# A minibinder for a PrcB C-terminal domain

The starting design is a 76-residue minibinder with no reliably predicted placement on its target, a PrcB C-terminal domain-containing protein from Eubacteriales. All structures and binding outcomes here come from computed models of the complex, not from measurements.

Target sequence: MTAVLGALLLTGCGLLSKENVKLRDLDFTVLSEEKIPEELKTVIAEKGTEPFQLTYSDNQNLYISIGYGEQKTGGYSIAVDALYLTDNAIHVSTSLLGSDITGQKEGAGKPSTPYIVLKTELLDKTVLYD

Starting binder: SKLYIVHPLTGYEDEDDLEIEVDVFINGKRAKIIIYINGDVVFTYYYYDDDEDDEGKEIKVSVEVTKKQINILIQV

Predicted structure:
């Protein structure tokens, strides 16, 4: 008699836990350079031409900064696609936008280092950069 | 729904007479945003709200220009 064993071995895996269900979007402000905390601004400057993802907090606010490193030209924009809270973490997502969707009329000129700084509510959560 | 777009003014830091114009066109679930600097188009963005939860809501666009960047907020 052949065994009837194989099917049950696959049903015991709870392979994808849904502990990270979105609870809510977070309100935020995009900061201009003069409003960035000096300690964070110093760390950003030390990155030079390197991409970065930085989490900083003072006792009042959480700051999230994403840099795309050196681009050959200016003319890039940054979109904030998402900032939301789950049970376990804060999730942030951004995109680098060119001046043209097909690559024509790329921003000419000197290299740039596009970055963004978000200020949001202070929460005791890890920030995940998606 | 909320989307922030930041356009840095890289390469214009030493311009004394910088002329910035942002044209915003909204029609239903669509928006078009054009940034001009000194008469030249430097950025064009097409927004489409395909979120079913936004049915019946209007697109609002806010624009802020600072010394170093242009901030665009699209809300529904």
């Amino acid at each position: 008699m052949t065994a009837v064993l194989g099917a049950l071995l696959l049903t015991g895996c709870g392979l994808l836990s849904k502990e990270n269900v979105k609870l809510r979007d977070l309100d935020f402000t995009v900061l201009s350079e003069e409003k960035i905390p000096e300690e964070l601004k110093t760390v950003i400057a030390e990155k030079g031409t390197e991409p970065f993802q930085l989490t900083y907090s003072d006792n009042q606010n959480l700051y999230i900064s994403i840099g795309y490193g050196e681009q050959k030209t200016g003319g890039y924009s940054i979109a904030v696609d998402a900032l939301y809270l789950t049970d376990n973490a804060i999730h942030v997502s951004t995109s680098l936008l060119g001046s043209d969707i097909t690559g024509q009329k790329e921003g000419a000129g000197k290299p740039s280092t596009p970055y963004i700084v978000l200020k949001t509510e202070l929460l005791d959560k890890t920030v995940l950069y998606d | 729904s909320k989307l922030y777009i930041v356009h840095p003014l890289t390469g214009y830091e030493d311009e004394d007479d910088l002329e910035i114009e942002v044209d915003v066109f909204i029609n239903g679930k669509r928006a078009k945003i054009i940034i001009y600097i000194n008469g030249d188009v430097v950025f064009t963005y097409y927004y489409y709200d395909d979120d079913e939860d936004d049915e019946g809501k209007e697109i609002k666009v806010s624009v802020e220009v600072t010394k170093k960047q242009i901030n665009i907020l699209i809300q529904v």

Each mutant is made from, and compared with, the reference, meaning the best binder so far.

## The binder's strands

Ile5Arg changes a strand 1 residue with no assignable partners. The substitution is computed to be unfavorable. The binder's placement stays uncertain, so contacts offer no explanation.

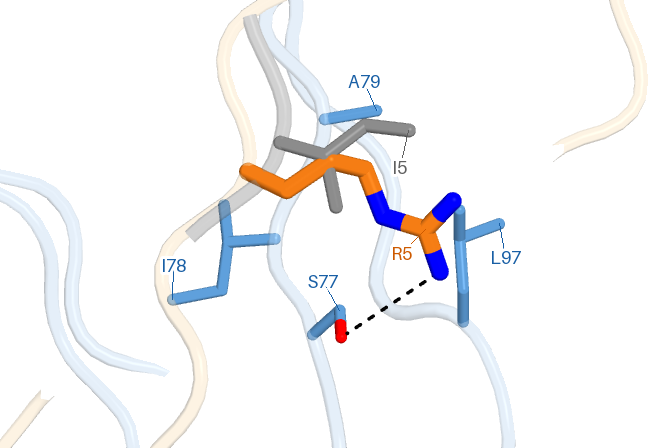
Ile5Arg, with the old side chain gray, the new one orange, and target Ser77, Ile78, Ala79 and Leu97 blue. Throughout, dashed lines are the polar contacts of just the one model drawn; a bond that most other predictions lack is treated as absent in the text.

Phe43His in strand 4, Lys68His in a loop and Gln69Phe in strand 6 also replace residues without known partners. This mutant underperforms in silico. It too lacks a dependable pose, leaving the cause open.

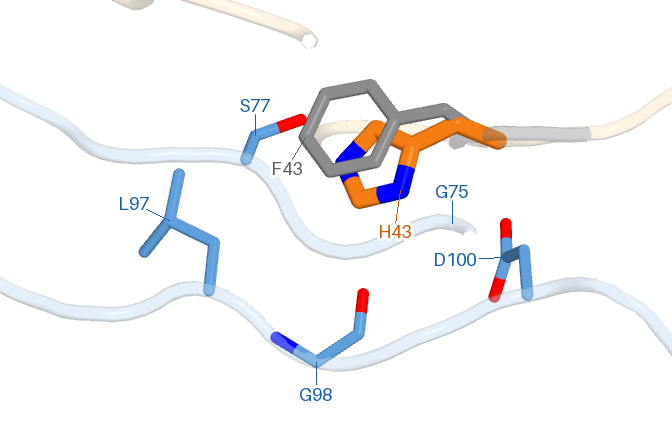
Phe43His near target Gly75, Ser77, Leu97, Gly98 and Asp100, with the old binder overlaid on the new pose.

Asn71Phe replaces a polar strand 6 residue whose contacts are likewise undefined. It is predicted to strengthen binding greatly and becomes the reference. The binder now has a clear pose, with Phe71 against target Val30, Leu31 and Ser32. The ring probably anchors it by covering this largely nonpolar patch.

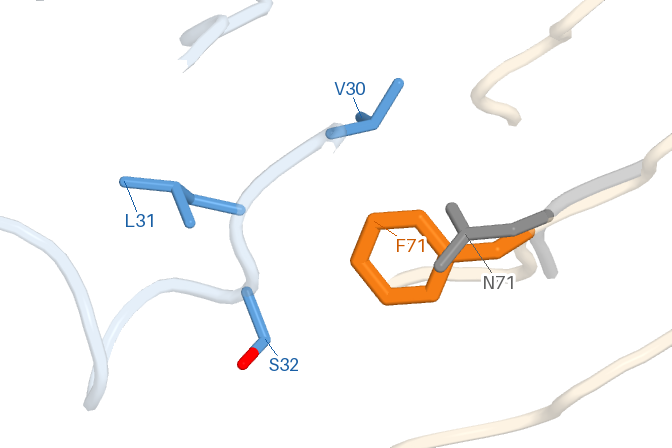
Asn71Phe beside target Val30, Leu31 and Ser32.

Tyr4His alters a strand 1 residue that rests on target Phe28, Val30 and Val80 and pairs with the Val80 backbone. The computed effect is neutral, so Tyr4 stays. Histidine keeps the same contacts, suggesting that either ring serves.

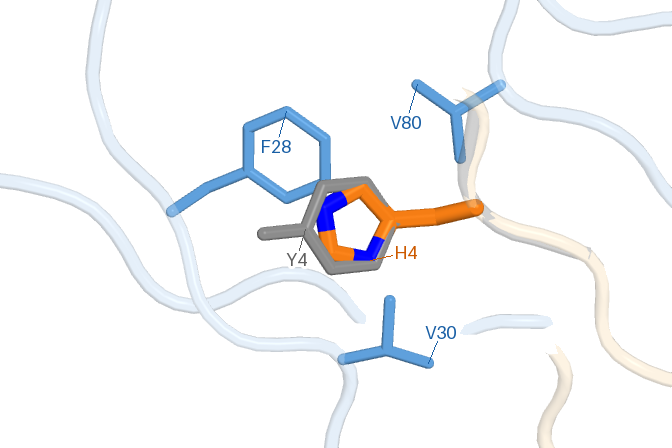
Tyr4His beside target Phe28, Val30 and Val80.

Val6Glu, Glu21Gln and Phe71Tyr come together. Binder Val6 pairs with the backbone of target Ile78 and touches Ile116, binder Glu21 grazes target Thr102, and binder Phe71 covers the target's Val30 patch. The mutant underperforms heavily in silico. Glu6 keeps its contacts and adds target Val30, Gln21 brushes target Gly103 and Gln104, and Tyr71 adds hydrogen bonds to the target backbone at Leu31 and Ser32. Placing Glu6's charge among nonpolar side chains may be costly, though its effect is not isolated.

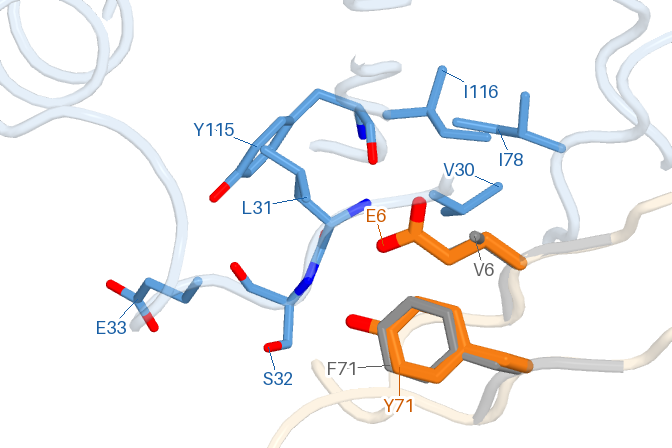
Val6Glu and Phe71Tyr with target Val30 to Glu33, Ile78, Tyr115 and Ile116.

## Strand 1 and the following loop

Thr10Asp changes a loop residue in faint contact with target Gly74, Ser112 and Thr113. It is computed to be favorable and is carried forward. Asp10 sits against target Ser112 and hydrogen-bonds to the backbone and side chain of Thr113, whose donor groups plausibly suit a carboxylate.

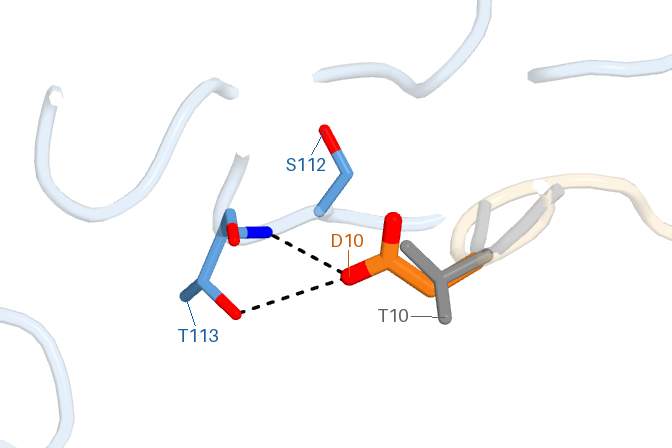
Thr10Asp beside target Ser112 and Thr113.

The next mutant combines His7Asn, Gly11Gln and Glu21Leu. His7 touches target Gly75 and hydrogen-bonds to Ser77 and the Tyr76 backbone. Gly11 makes backbone hydrogen bonds with target Gly109 and Lys110, while binder Glu21 has no lasting partner. The set is predicted to weaken binding sharply. No reliable pose remains, perhaps because the His7 bonds or the loop's shape are disturbed.

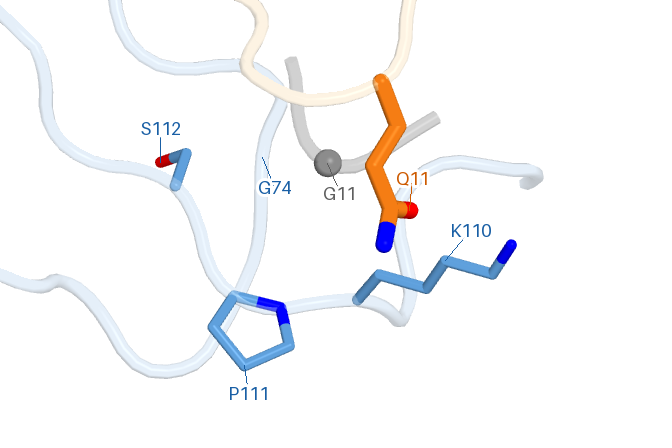
Gly11Gln overlaid on the earlier pose, near target Gly74, Lys110, Pro111 and Ser112.

Tyr4Trp, Asp10Gln and Tyr12Leu replace residues that touch, respectively, the target's Phe28 patch, its Ser112 and Thr113, and its Gly75 and Ala108. The combination is computed to be strongly unfavorable. Trp4 and Gln10 retain the old contacts, Leu12 meets target Gly74 instead, and binder Phe43 gains target Leu97. Backbone bonds from binder Gly11 and Glu13 to target Gly109 and Gly107 disappear, suggesting a poorly seated loop.

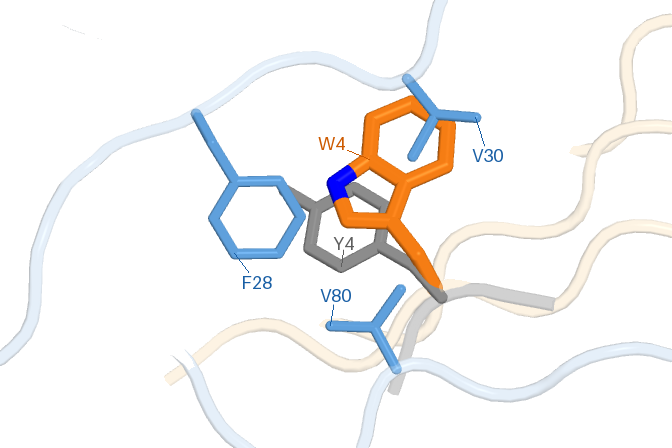
Tyr4Trp beside target Phe28, Val30 and Val80.

Tyr4His returns with Pro8Phe and Phe43Glu. Tyr4 lies on the target's Phe28 patch, Pro8 touches target Pro114, and binder Phe43 has no consistent contact. This mutant outperforms the reference in silico, and all three substitutions are kept. His4 preserves the old contacts. Phe8 pairs with the backbone of target Tyr76 and nestles against Ser77, Ile78, Pro114 and Tyr115. Glu43 forms a salt bridge with target Lys105, while binder Tyr45 and the Glu13 backbone gain hydrogen bonds to target Ser77 and Lys110, respectively. Replacing proline frees a backbone NH, which may extend strand pairing, but no single substitution can be credited.

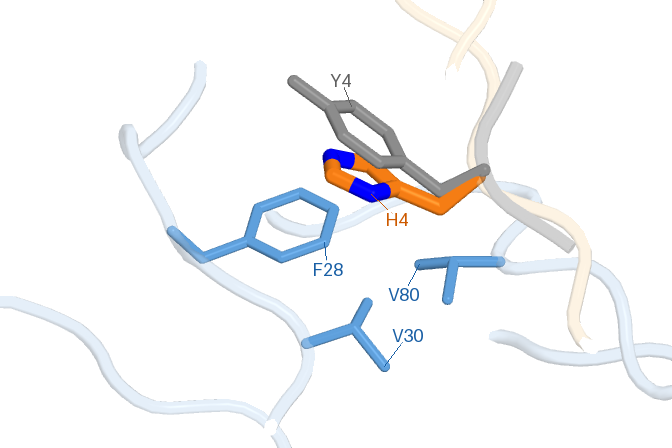
Tyr4His with target Phe28, Val30 and Val80.

Gly11Trp puts a large side chain where the loop bonds to the backbone of target Gly109 and Lys110. Predicted binding weakens greatly. The binder loses its defined placement, probably because this spot needs glycine's small size or its unusual backbone angles.

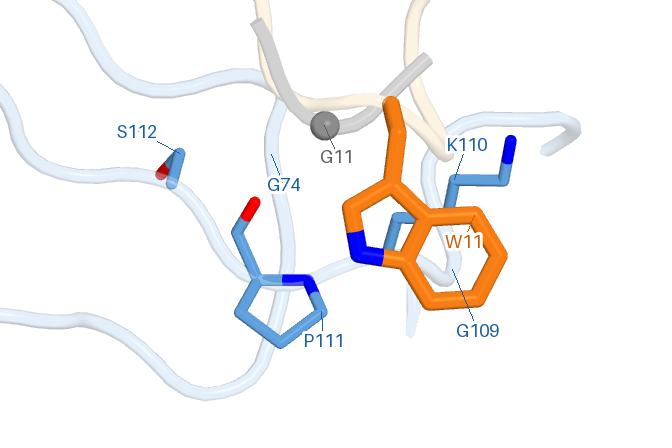
Gly11Trp overlaid on the earlier pose, near target Gly74 and Gly109 to Ser112.

## Around target Ser77 and the neighboring loops

Tyr45Thr replaces a strand 4 residue that leans on target Ser77 and hydrogen-bonds to it. In silico, the mutant underperforms by a wide margin. Thr45 makes no lasting contact, the binder shifts, and its Glu13 and Glu43 lose their respective bonds to target Lys110 and Lys105. Tyrosine's reach appears to brace the wider interface.

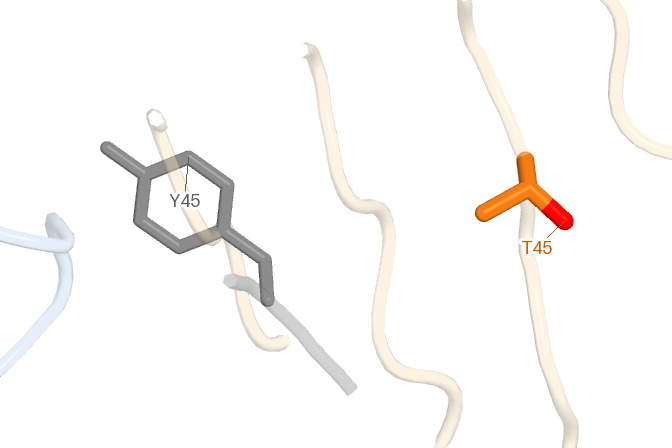
Tyr45Thr, with the old binder overlaid on the new pose and no target residue near enough to draw.

Ile5Trp, Val6Ile and His7Met run along strand 1. Ile5 skims target Ser77 to Ala79, Val6 engages target Ile78 and Ile116, and His7 bonds to target Tyr76 and Ser77. Together they are computed to be highly unfavorable. Trp5 bonds to target Ser77 and reaches Leu97, and Ile6 adds target Val30, but Met7 makes only glancing contacts. Losing histidine's hydrogen bonds may outweigh the added packing.

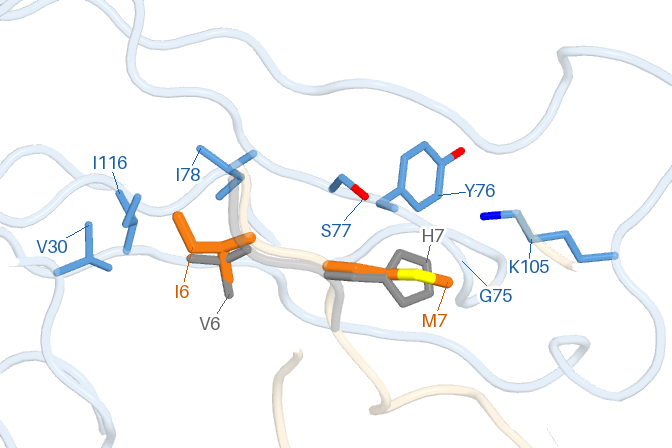
Val6Ile and His7Met with target Val30, Gly75 to Ile78, Lys105 and Ile116.

Glu43Lys reverses the charge that pairs with target Lys105. Predicted binding is essentially unchanged, and the reference keeps Glu43. Lys43 instead hydrogen-bonds to the backbone of target Gly98, so the salt bridge seems replaceable.

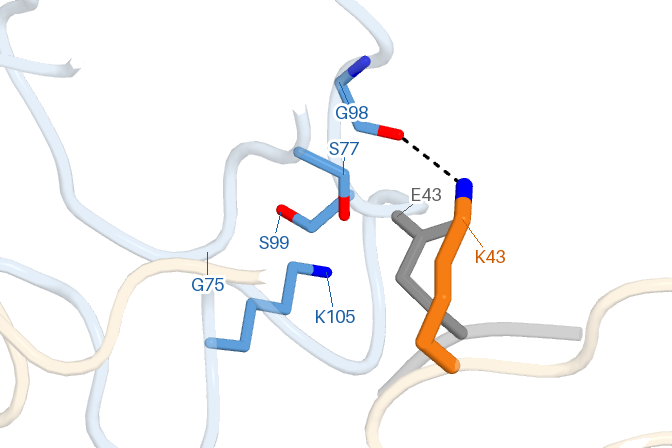
Glu43Lys with target Gly75, Ser77, Gly98, Ser99 and Lys105.

Ile5Val, His7Asn and Gly11Ala affect, in turn, the light contact around target Ile78, the bonds to target Tyr76 and Ser77, and the pairing with target Gly109 and Lys110. The mutant underperforms severely in silico and cannot be placed with confidence. Even alanine may be too much at position 11, although His7Asn could also be responsible.

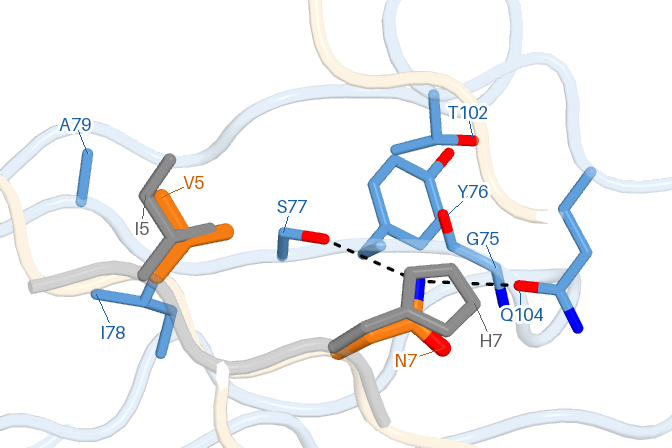
His7Asn and Ile5Val with target Gly75 to Ala79, Thr102 and Gln104.

Asp10Asn, Tyr45Glu and Lys68Arg change the binder's partners for target Ser112 and Thr113, for Ser77, and for a salt bridge with Glu33, respectively. They are predicted to weaken binding markedly. Arg68 keeps the salt bridge, but Asn10 only brushes target Gly74 and Lys110, and binder Glu45 has no stable partner. The binder moves, and His7 and Gly11 lose their bonds to the target backbone. The resemblance to Tyr45Thr suggests that losing tyrosine contributes.

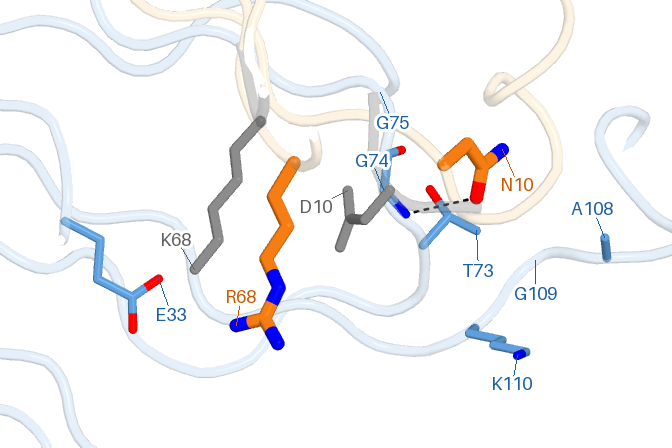
Asp10Asn and Lys68Arg near target Glu33, Thr73 to Gly75 and Ala108 to Lys110, with the old binder overlaid on the new pose.

His7Gln, Gly11Tyr and Tyr45Asn replace residues bonded to target Tyr76, Ser77, Gly109 and Lys110. The computed result is very unfavorable. No trustworthy pose emerges, in keeping with the single substitutions at binder positions 11 and 45, though each change's share is unknown.

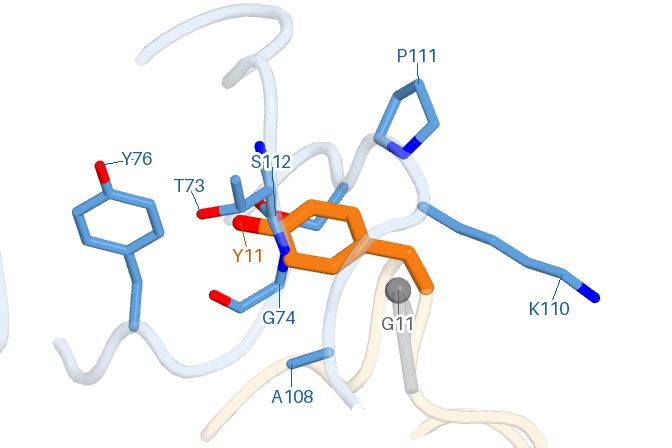
Gly11Tyr overlaid on the earlier pose, near target Thr73, Gly74, Tyr76, Ala108 and Lys110 to Ser112.

## The whole interface

The best design carries Tyr4His, Pro8Phe, Thr10Asp, Phe43Glu and Asn71Phe. It far outperforms the start in silico and has a confidently predicted interface.

Final binder: SKLHIVHFLDGYEDEDDLEIEVDVFINGKRAKIIIYINGDVVETYYYYDDDEDDEGKEIKVSVEVTKKQIFILIQV

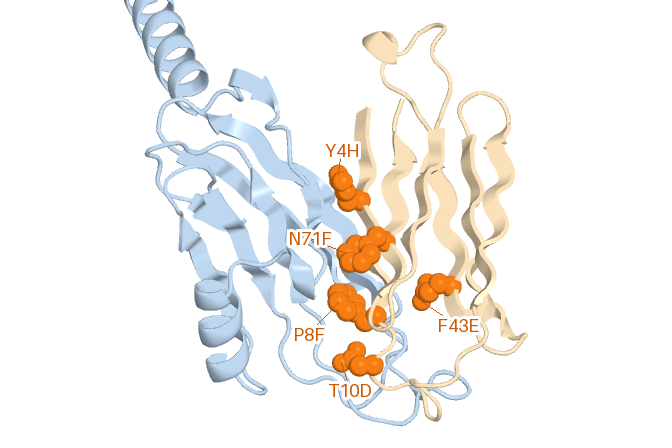
The final complex, with the target pale blue, the binder pale orange and side chains that differ from the start as orange spheres.

The predictions favor a binder strand whose positions 4, 6 and 8 pair with the backbone of target Val80, Ile78 and Tyr76. Tyrosine or histidine suits position 4. Nonpolar Val6, hydrogen-bonding His7 and aromatic Phe8 also appear preferred, though that evidence comes from combined substitutions. In the binder's loop, the models favor aspartate at 10 and glycine at 11, with Tyr12 and Glu13 lying against the target's loops.

Elsewhere, they favor phenylalanine at binder position 71, over target Val30 to Ser32, and tyrosine at 45, reaching target Ser77. Binder Lys68 pairs with target Glu33, while position 43 accepts glutamate or lysine. The clearest things to avoid are adding bulk at Gly11 and shortening Tyr45. More tentatively, the predictions argue against a charge at position 6 or trading His7's hydrogen bonds for extra packing.